The site on this ankyrin from Streptomyces poses a problem of mixed chemistry. Acidic and basic side chains lie close together across its strands, among aliphatic patches and near a loop tryptophan. A binder has to cover the nonpolar surface without stranding charged groups away from water or a partner.

Target sequence: MSESLYEIHVTVDDPDVARLRAWASGAGLKLTVIELARGRMPVQPMLTLDAGSYDAARARAREVTAGLRAAGFAPVRVKVESAPWAPEVPDGPCGDGRYFEHHVKLRVDGDAGLGELAALVAPFGAHLSRNARREGERFVTQRCRGVDAAGARAALEKLLRALEGWPVLSVEREFVLDDSDESVDEGWIA

Starting minibinder, 63 residues: MRYVFRMGEKTFTKKEYVKLLKEAIADPENSEVPLEELKLFLAVAKKGPEIEHLEHPYLEKIP

Backbone model:
């Protein structure tokens, strides 16, 4: 059993999702199929892994990517994320392309009001997504650039105040250390 | 005893998870999670459903 401050996401391009899910299960990996409201790649099957250090996270990412290719899948994006208190998180505002990311999971009632929700969260640098297998849930994903950890927390707090009309199920705070192809989400960043 | 975050999925009752978070807040020298983060998690958990299903990351008390 290991403690982990690091998480890896590997996105696979246009797979047979049932086959990917079987492969992931056999490899002991979590698969989540994320649907974005819009963007270049609106359906993103993602594998999730953890690691105890940044070096281990990068090594695991390479290993899983190689395994996916050997099984005939097309990994197209690798993100390495950490807890916002990890050693690699800079002490001041980050201007080098790395960013804080927050995931706020909401309970929603079907598709009603999602257009209003998307419009509500956009000014906070956030977009909607969902786990394709979790009907009553939506993620609000906020990206905070050019700030330090305190600035990112303040931005999250403002977002949470705007969301007080929805039941919040969870909040996750992350720092994105590596993102091999941020353009996959393009269309939300403006 | 220490308080850490772990990756994975775990189901808690709301009462159990709120109690765990309060314990960690009261024992900061044994927590690897910063106090302000614990307070945020507690605020969210108290408003949440009576049964929690945590898919990432969750607080755990370990030896």
């Amino acid at each position: 059993m290991s403690e982990s401050l690091y998480e890896i996401h590997v996105t696979v391009d246009d797979p047979d999702v049932a086959r990917l899910r079987a492969w992931a299960s056999g490899a002991g990996l979590k698969l989540t199929v994320i649907e974005l409201a819009r963007g270049r790649m609106p359906v993103q099957p993602m594998l999730t892994l953890d690691a105890g250090s940044y070096d281990a996270a990068r090594a695991r990412a390479r290993e899983v990517t190689a395994g996916l290719r050997a099984a005939g899948f097309a990994p197209v994006r690798v993100k390495v994320e950490s807890a916002p208190w990890a050693p690699e998180v800079p002490d001041g505002p980050c201007g080098d392309g790395r960013y804080f990311e927050h995931h706020v999971k909401l309970r929603v009632d079907g598709d009603a009001g999602l257009g209003e929700l998307a419009a509500l969260v956009a000014p906070f640098g956030a977009h909607l997504s969902r786990n394709a297998r979790r009907e009553g849930e939506r993620f609000v994903t906020q990206r905070c650039r050019g700030v330090d950890a305190a600035g990112a927390r303040a931005a999250l707090e403002k977002l949470l105040r705007a969301l007080e009309g929805w039941p919040v199920l969870s909040v996750e705070r992350e720092f994105v250390l590596d993102d091999s192809d941020e353009s996959v989400d393009e269309g939300w960043i403006a | 005893m220490r308080y850490v975050f772990r990756m994975g999925e775990k189901t808690f009752t709301k009462k159990e998870y709120v109690k765990l978070l309060k314990e960690a807040i009261a024992d900061p020298e044994n927590s690897e999670v910063p106090l302000e983060e614990l307070k945020l998690f507690l605020a969210v958990a108290k408003k949440g459903p009576e049964i929690e299903h945590l898919e990432h990351p969750y607080l755990e008390k370990i030896p």

All structures and effects on binding here come from computation, and none is measured. Each mutant makes two edits to the binder and is compared with the best design so far.

## Mutant 1

The edits are R to E at position 2 and E to D at position 32. Binder R2, on the first strand, forms a salt bridge with target E3, while loop residue E32 sits near that same acid.

The modelled interaction is about unchanged. The salt bridge disappears, and binder D32 only grazes target W85. Losing an attraction may offset losing a repulsion, or neither may matter much.

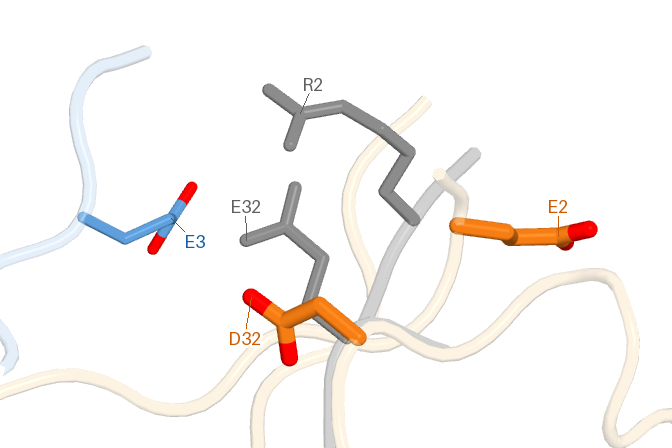
R to E at position 2 and E to D at position 32 near target E3, with old side chains gray, new ones orange and target residues blue. The close-ups each come from a single predicted structure, whose polar contacts are dashed; a bond that most other predictions lack is treated as absent in the text.

## Mutant 2

Two loop residues change: M to F at position 7 and H to D at position 56. Binder M7 rests against target S4, E7 and D50, and H56 against target E172.

The mutant comes out level in the prediction. Binder F7 keeps the methionine's partners, while D56 pairs with target K30 but also approaches target E7. These charge effects plausibly cancel.

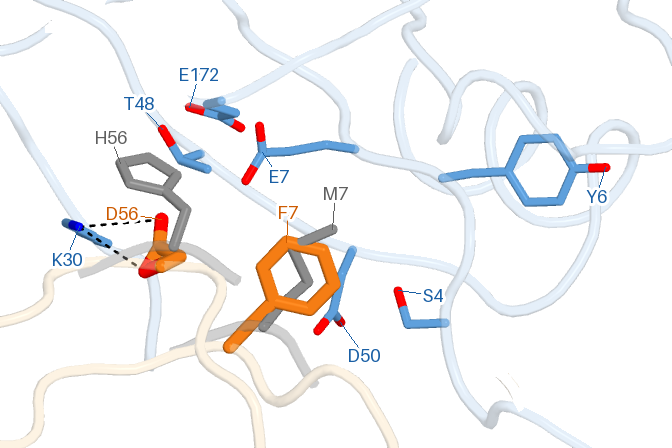
M to F at position 7 and H to D at position 56, with target S4, E7, K30, D50 and E172.

## Mutant 3

This mutant carries V to F at position 33 and I to N at position 62. Binder V33, in a loop, touches target W85, whereas I62, on the fourth strand, has no lasting target contact.

The pair is expected to hurt badly. The binder can no longer be placed reliably, so there are no contacts to interpret. Phenylalanine might crowd the tryptophan, or asparagine might unsettle the binder's fold.

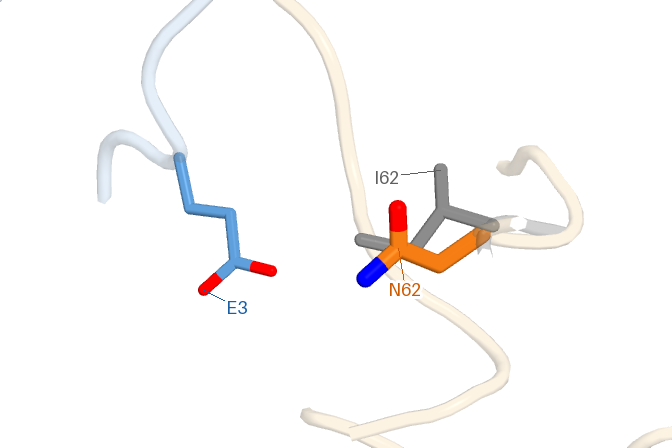
I to N at position 62 near target E3, with the mutant overlaid on the earlier design's pose.

## Mutant 4

Next come E to D at position 9 and P to D at position 34, both in loops. Binder E9 makes a salt bridge with target K30, and P34 lies against target W85.

The prediction hardly moves, although the binder shifts. Its D9 sits near the like charge of target E172, D34 has no stable partner, and V33 leaves target W85. New contacts may compensate: binder M7 reaches target S82 and A83, and the backbones of binder H56 and target R173 form a hydrogen bond.

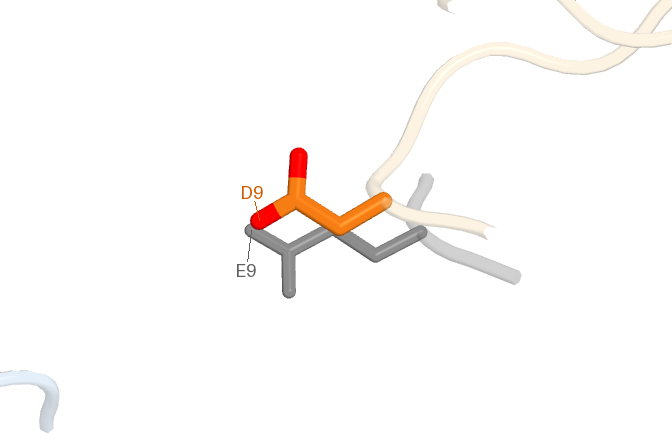
E to D at position 9, with the old binder overlaid on the new pose and no target residue close enough to draw.

## Mutant 5

The edits are R to E at position 6 and V to A at position 44. Binder R6, on the first strand, touches target M1 and hydrogen-bonds to the backbone of target S2. Binder V44, on the second helix, covers target S170 and V171.

The modelled interaction gets weaker, and no dependable pose emerges. Alanine may leave the patch underfilled, or the new acid may be repelled by the target's acidic start, but neither idea can be checked against contacts.

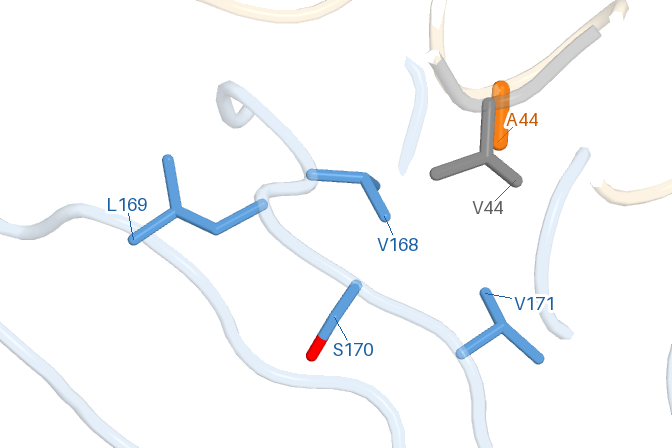
V to A at position 44 beside target V168 through V171, with the mutant overlaid on the earlier design's pose.

## Mutant 6

Here the loop edits are P to V at position 49 and E to Y at position 55. Binder P49 meets target L169, and E55 forms salt bridges with target K105 and R134.

The pair is expected to make little difference. In a shifted pose, binder V49 and Y55 merely brush target P167 and V171, respectively, while binder K47 settles against target V168. The contacts do not readily explain why losing the salt bridges costs so little.

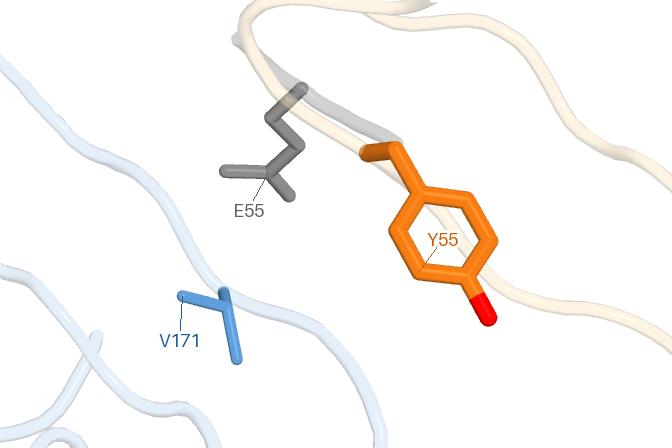
E to Y at position 55 near target V171, with the old binder overlaid on the new pose.

## Mutant 7

The starting design now receives E to D at position 37 and P to G at position 57. Binder E37, on the second helix, lies against target W85 and R173 and forms a salt bridge with the latter. Binder P57, in a loop, touches target E172.

The mutant comes out far ahead in the prediction and becomes the best design so far, carrying both edits forward. Binder D37 stays on target W85 and bridges both target R153 and R173. Binder G57 has no steady partner, but M7 gains target S82, A83 and E174. The shorter acid may fit better between the arginines, and glycine may let the loop relax; their contributions cannot be separated.

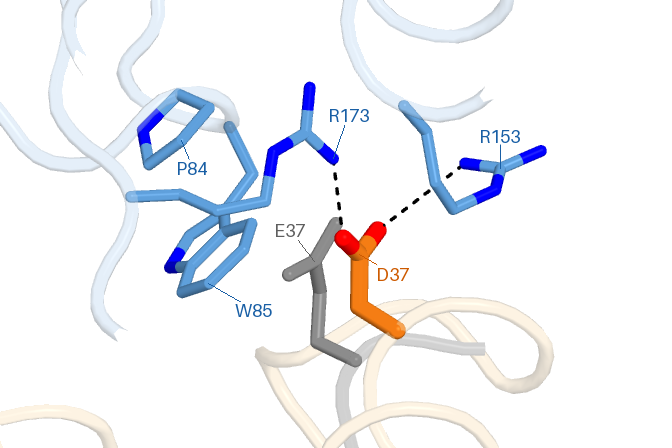
E to D at position 37 among target P84, W85, R153 and R173.

## Mutant 8

The edits are L to I at position 40 and E to I at position 52. In the best design so far, binder L40, on the second helix, contacts target R153 and L156. Binder E52, on the third strand, skims target L169.

The modelled interaction gets much stronger, and both edits join the best design so far. Binder I40 lies against target R153 and E157, while I52 only grazes target L169 and S170. Along the binder helix, D37, F41 and V44 gain packing with target R173, V171 and L160, respectively. Branching nearer the backbone may seat this helix better, and removing a charge beside the target leucine may also help.

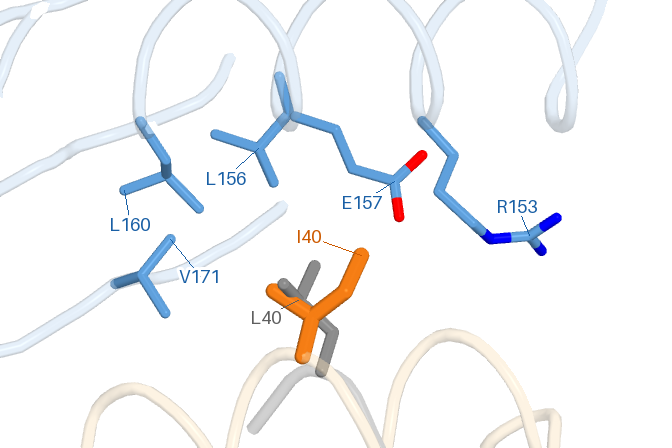
L to I at position 40, with target R153, L156, E157, L160 and V171.

## Mutant 9

This mutant combines M to F at position 7 with E to L at position 55. Binder M7 now nestles among target S4 through E7, E81, S82 and E174. Binder E55 bridges to target K105 and R134, hydrogen-bonds to target N131 and rests on target F139.

The combination is expected to hurt. Binder F7 loses target S4, E81 and E174. Binder L55 keeps target F139 and a backbone hydrogen bond to target E172, but cannot form salt bridges. Both positions tolerate edits in the starting design, so any cost probably reflects their fuller contacts in this one.

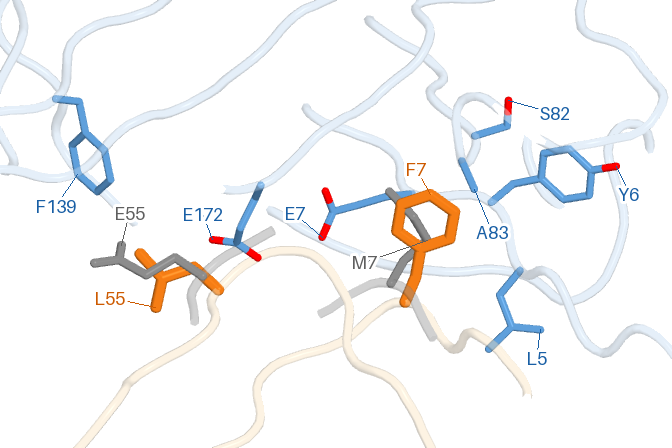
M to F at position 7 and E to L at position 55, with target L5, Y6, E7, S82, F139 and E172.

## Mutant 10

The loop edits are V to K at position 33 and G to D at position 48. Binder V33 leans on target W85, and G48 lightly touches target V168.

The mutant falls far behind in the prediction. Binder K33 holds no contact, and D48 just reaches target P167 and V168. Uncovering the tryptophan and placing a charge beside nonpolar residues are both plausible costs, although mutant 4 loses the same valine contact with no net penalty.

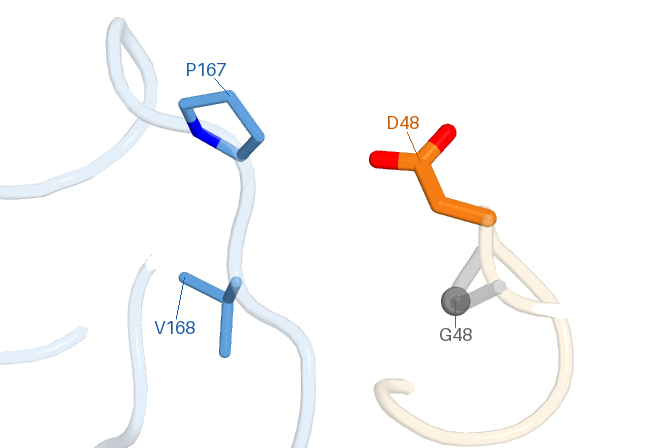
G to D at position 48 beside target P167 and V168.

## Mutant 11

The edits are F to Y at position 41 and H to S at position 56. Binder F41, on the second helix, contacts target W85, V171 and R173. Binder H56 fits against target H103, F139, E172 and E174.

The modelled interaction weakens. Binder Y41 loses target W85, perhaps because its hydroxyl is hard to accommodate. Binder S56 gives up the ring's packing but hydrogen-bonds to target E172 and E174. From this mutant alone, either edit could be responsible.

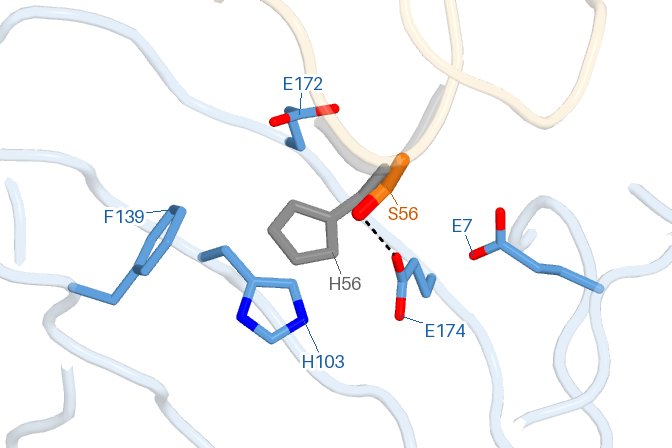
H to S at position 56, with target E7, H103, F139, E172 and E174.

## Mutant 12

Here P to L at position 49 accompanies E to W at position 55. Binder P49 touches target L169, while E55 engages target K105, N131, R134 and F139.

The prediction puts this mutant behind. Binder L49 still meets target L169, but W55 retains only its backbone hydrogen bond to target E172, and packing thins at binder D37, V44 and H56. Loss of the glutamate's polar network is a likely cause, though proline may also help shape its loop.

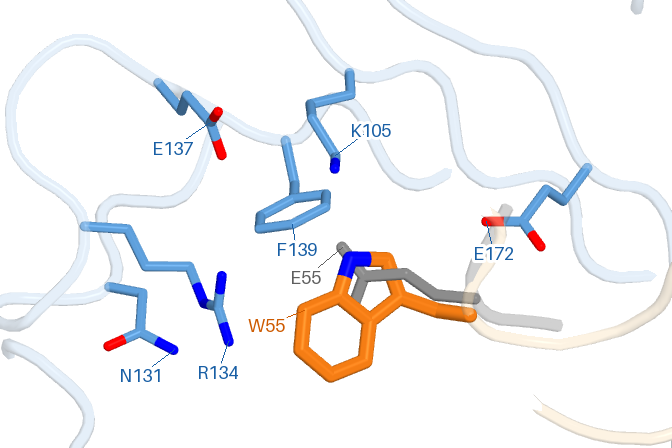
E to W at position 55, with target K105, N131, R134, E137, F139 and E172.

## Mutant 13

This mutant has R to K at position 6 and H to S at position 56. Binder R6 now only skims target E3, S4 and L5, while H56 contacts target H103, F139, E172 and E174.

The modelled interaction holds about steady. Binder K6 remains peripheral, and S56 again hydrogen-bonds to target E172 and E174, perhaps making up for lost packing. Tolerance of serine here suggests that tyrosine is the costly edit in mutant 11.

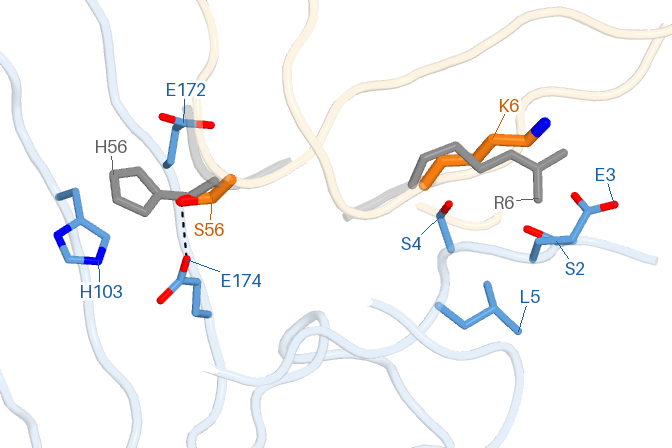
R to K at position 6 and H to S at position 56, with target S2 through L5, H103, E172 and E174.

## Mutant 14

The edits are G to S at position 8 and H to T at position 56. Binder G8, in a loop, grazes target E7, and H56 occupies the same patch around target E172.

No real change is predicted. Binder S8 brushes target S4, while T56 hydrogen-bonds to target E172 and E174. A small hydroxyl side chain seems able to stand in for histidine beside these acids.

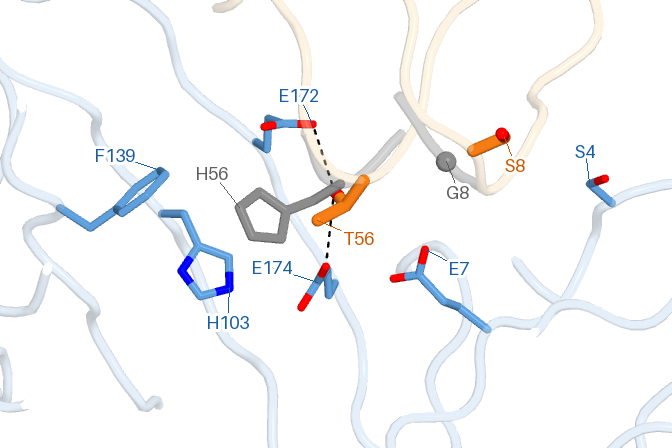
G to S at position 8 and H to T at position 56, with target S4, E7, H103, F139, E172 and E174.

## Mutant 15

Next are E to Q at position 32 and V to M at position 44. Binder E32 makes slight contact with target W85, and V44 sits against target L160, S170 and V171.

Together they are expected to hurt. Binder Q32 hydrogen-bonds to target E3, M44 trades target S170 for V168, and binder E55 loses its bond to target N131. The contacts offer no clear cause, though a long, flexible methionine may fit less neatly than valine.

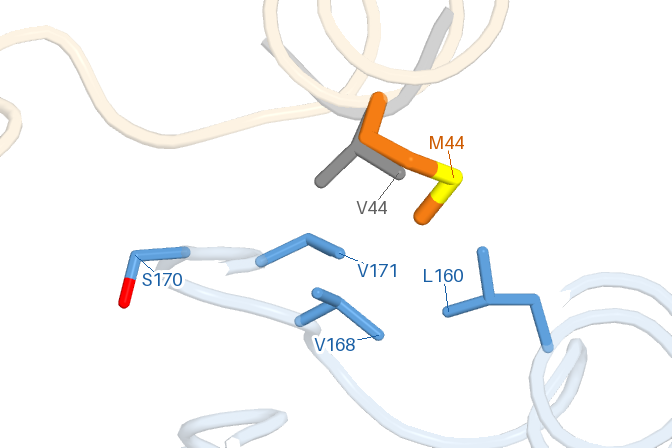
V to M at position 44 among target L160, V168, S170 and V171.

## Mutant 16

The edits are M to F at position 7 and H to F at position 53. Binder M7 fills its niche and shares a backbone hydrogen bond with target S4. Binder H53, on the third strand, touches target R134 and makes a backbone hydrogen bond to target K105.

The mutant comes out behind in the prediction. Binder F53 preserves the histidine's contacts, but F7 again loses target S4, E81 and E174, and binder F41 leaves target W85. The resemblance to mutant 9 suggests that a rigid ring suits this niche less well than the sparser setting in mutant 2.

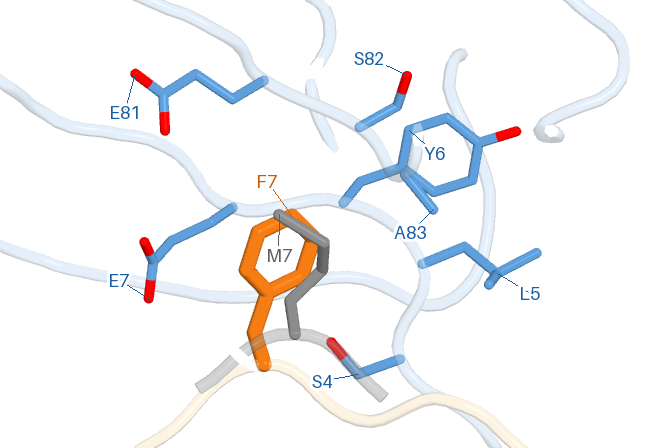
M to F at position 7, with target S4 through E7 and E81 through A83.

## The resulting design

Mutant 8 is the overall best, far ahead of the start in the prediction. It carries E to D at position 37, L to I at position 40, E to I at position 52 and P to G at position 57. Its interface is modelled with confidence and includes a backbone hydrogen bond from binder G57 to target E172.

Final sequence: MRYVFRMGEKTFTKKEYVKLLKEAIADPENSEVPLEDLKIFLAVAKKGPEIIHLEHGYLEKIP

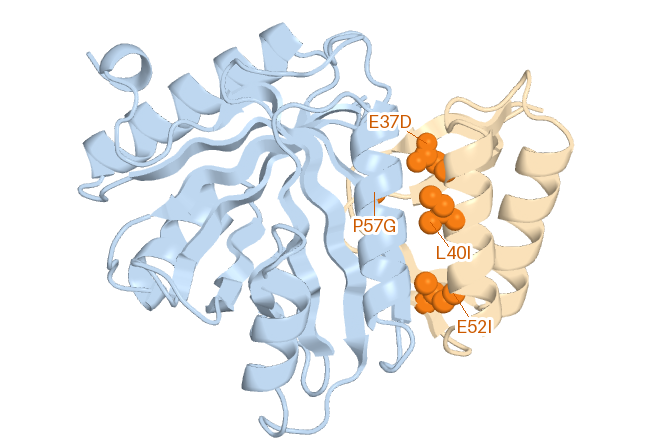
The whole final complex, with the target pale blue, the binder pale orange and side chains that differ from the start as orange spheres.

## What this target wants

The predictions favor a binder helix with a short acid at position 37 between target R153 and R173, isoleucine at 40 against the target helix, phenylalanine at 41 on target W85 and V171, and compact valine at 44 by target L160. Binder V33 and P34 add nonpolar cover for the tryptophan. The gains at 37 and 40 are shared with glycine at 57 and isoleucine at 52, respectively.

In the binder's loops, the predictions favor flexible methionine at 7, glutamate at 55 facing target K105 and R134, and a hydrogen-bonding histidine, serine or threonine at 56. With the caution that every edit is tested in a pair, they argue against bulk or charge at 33, an acid at 48, tyrosine at 41 and resizing 44. Once the fuller interface has formed, they also disfavor phenylalanine at 7 and hydrophobic replacements at 55.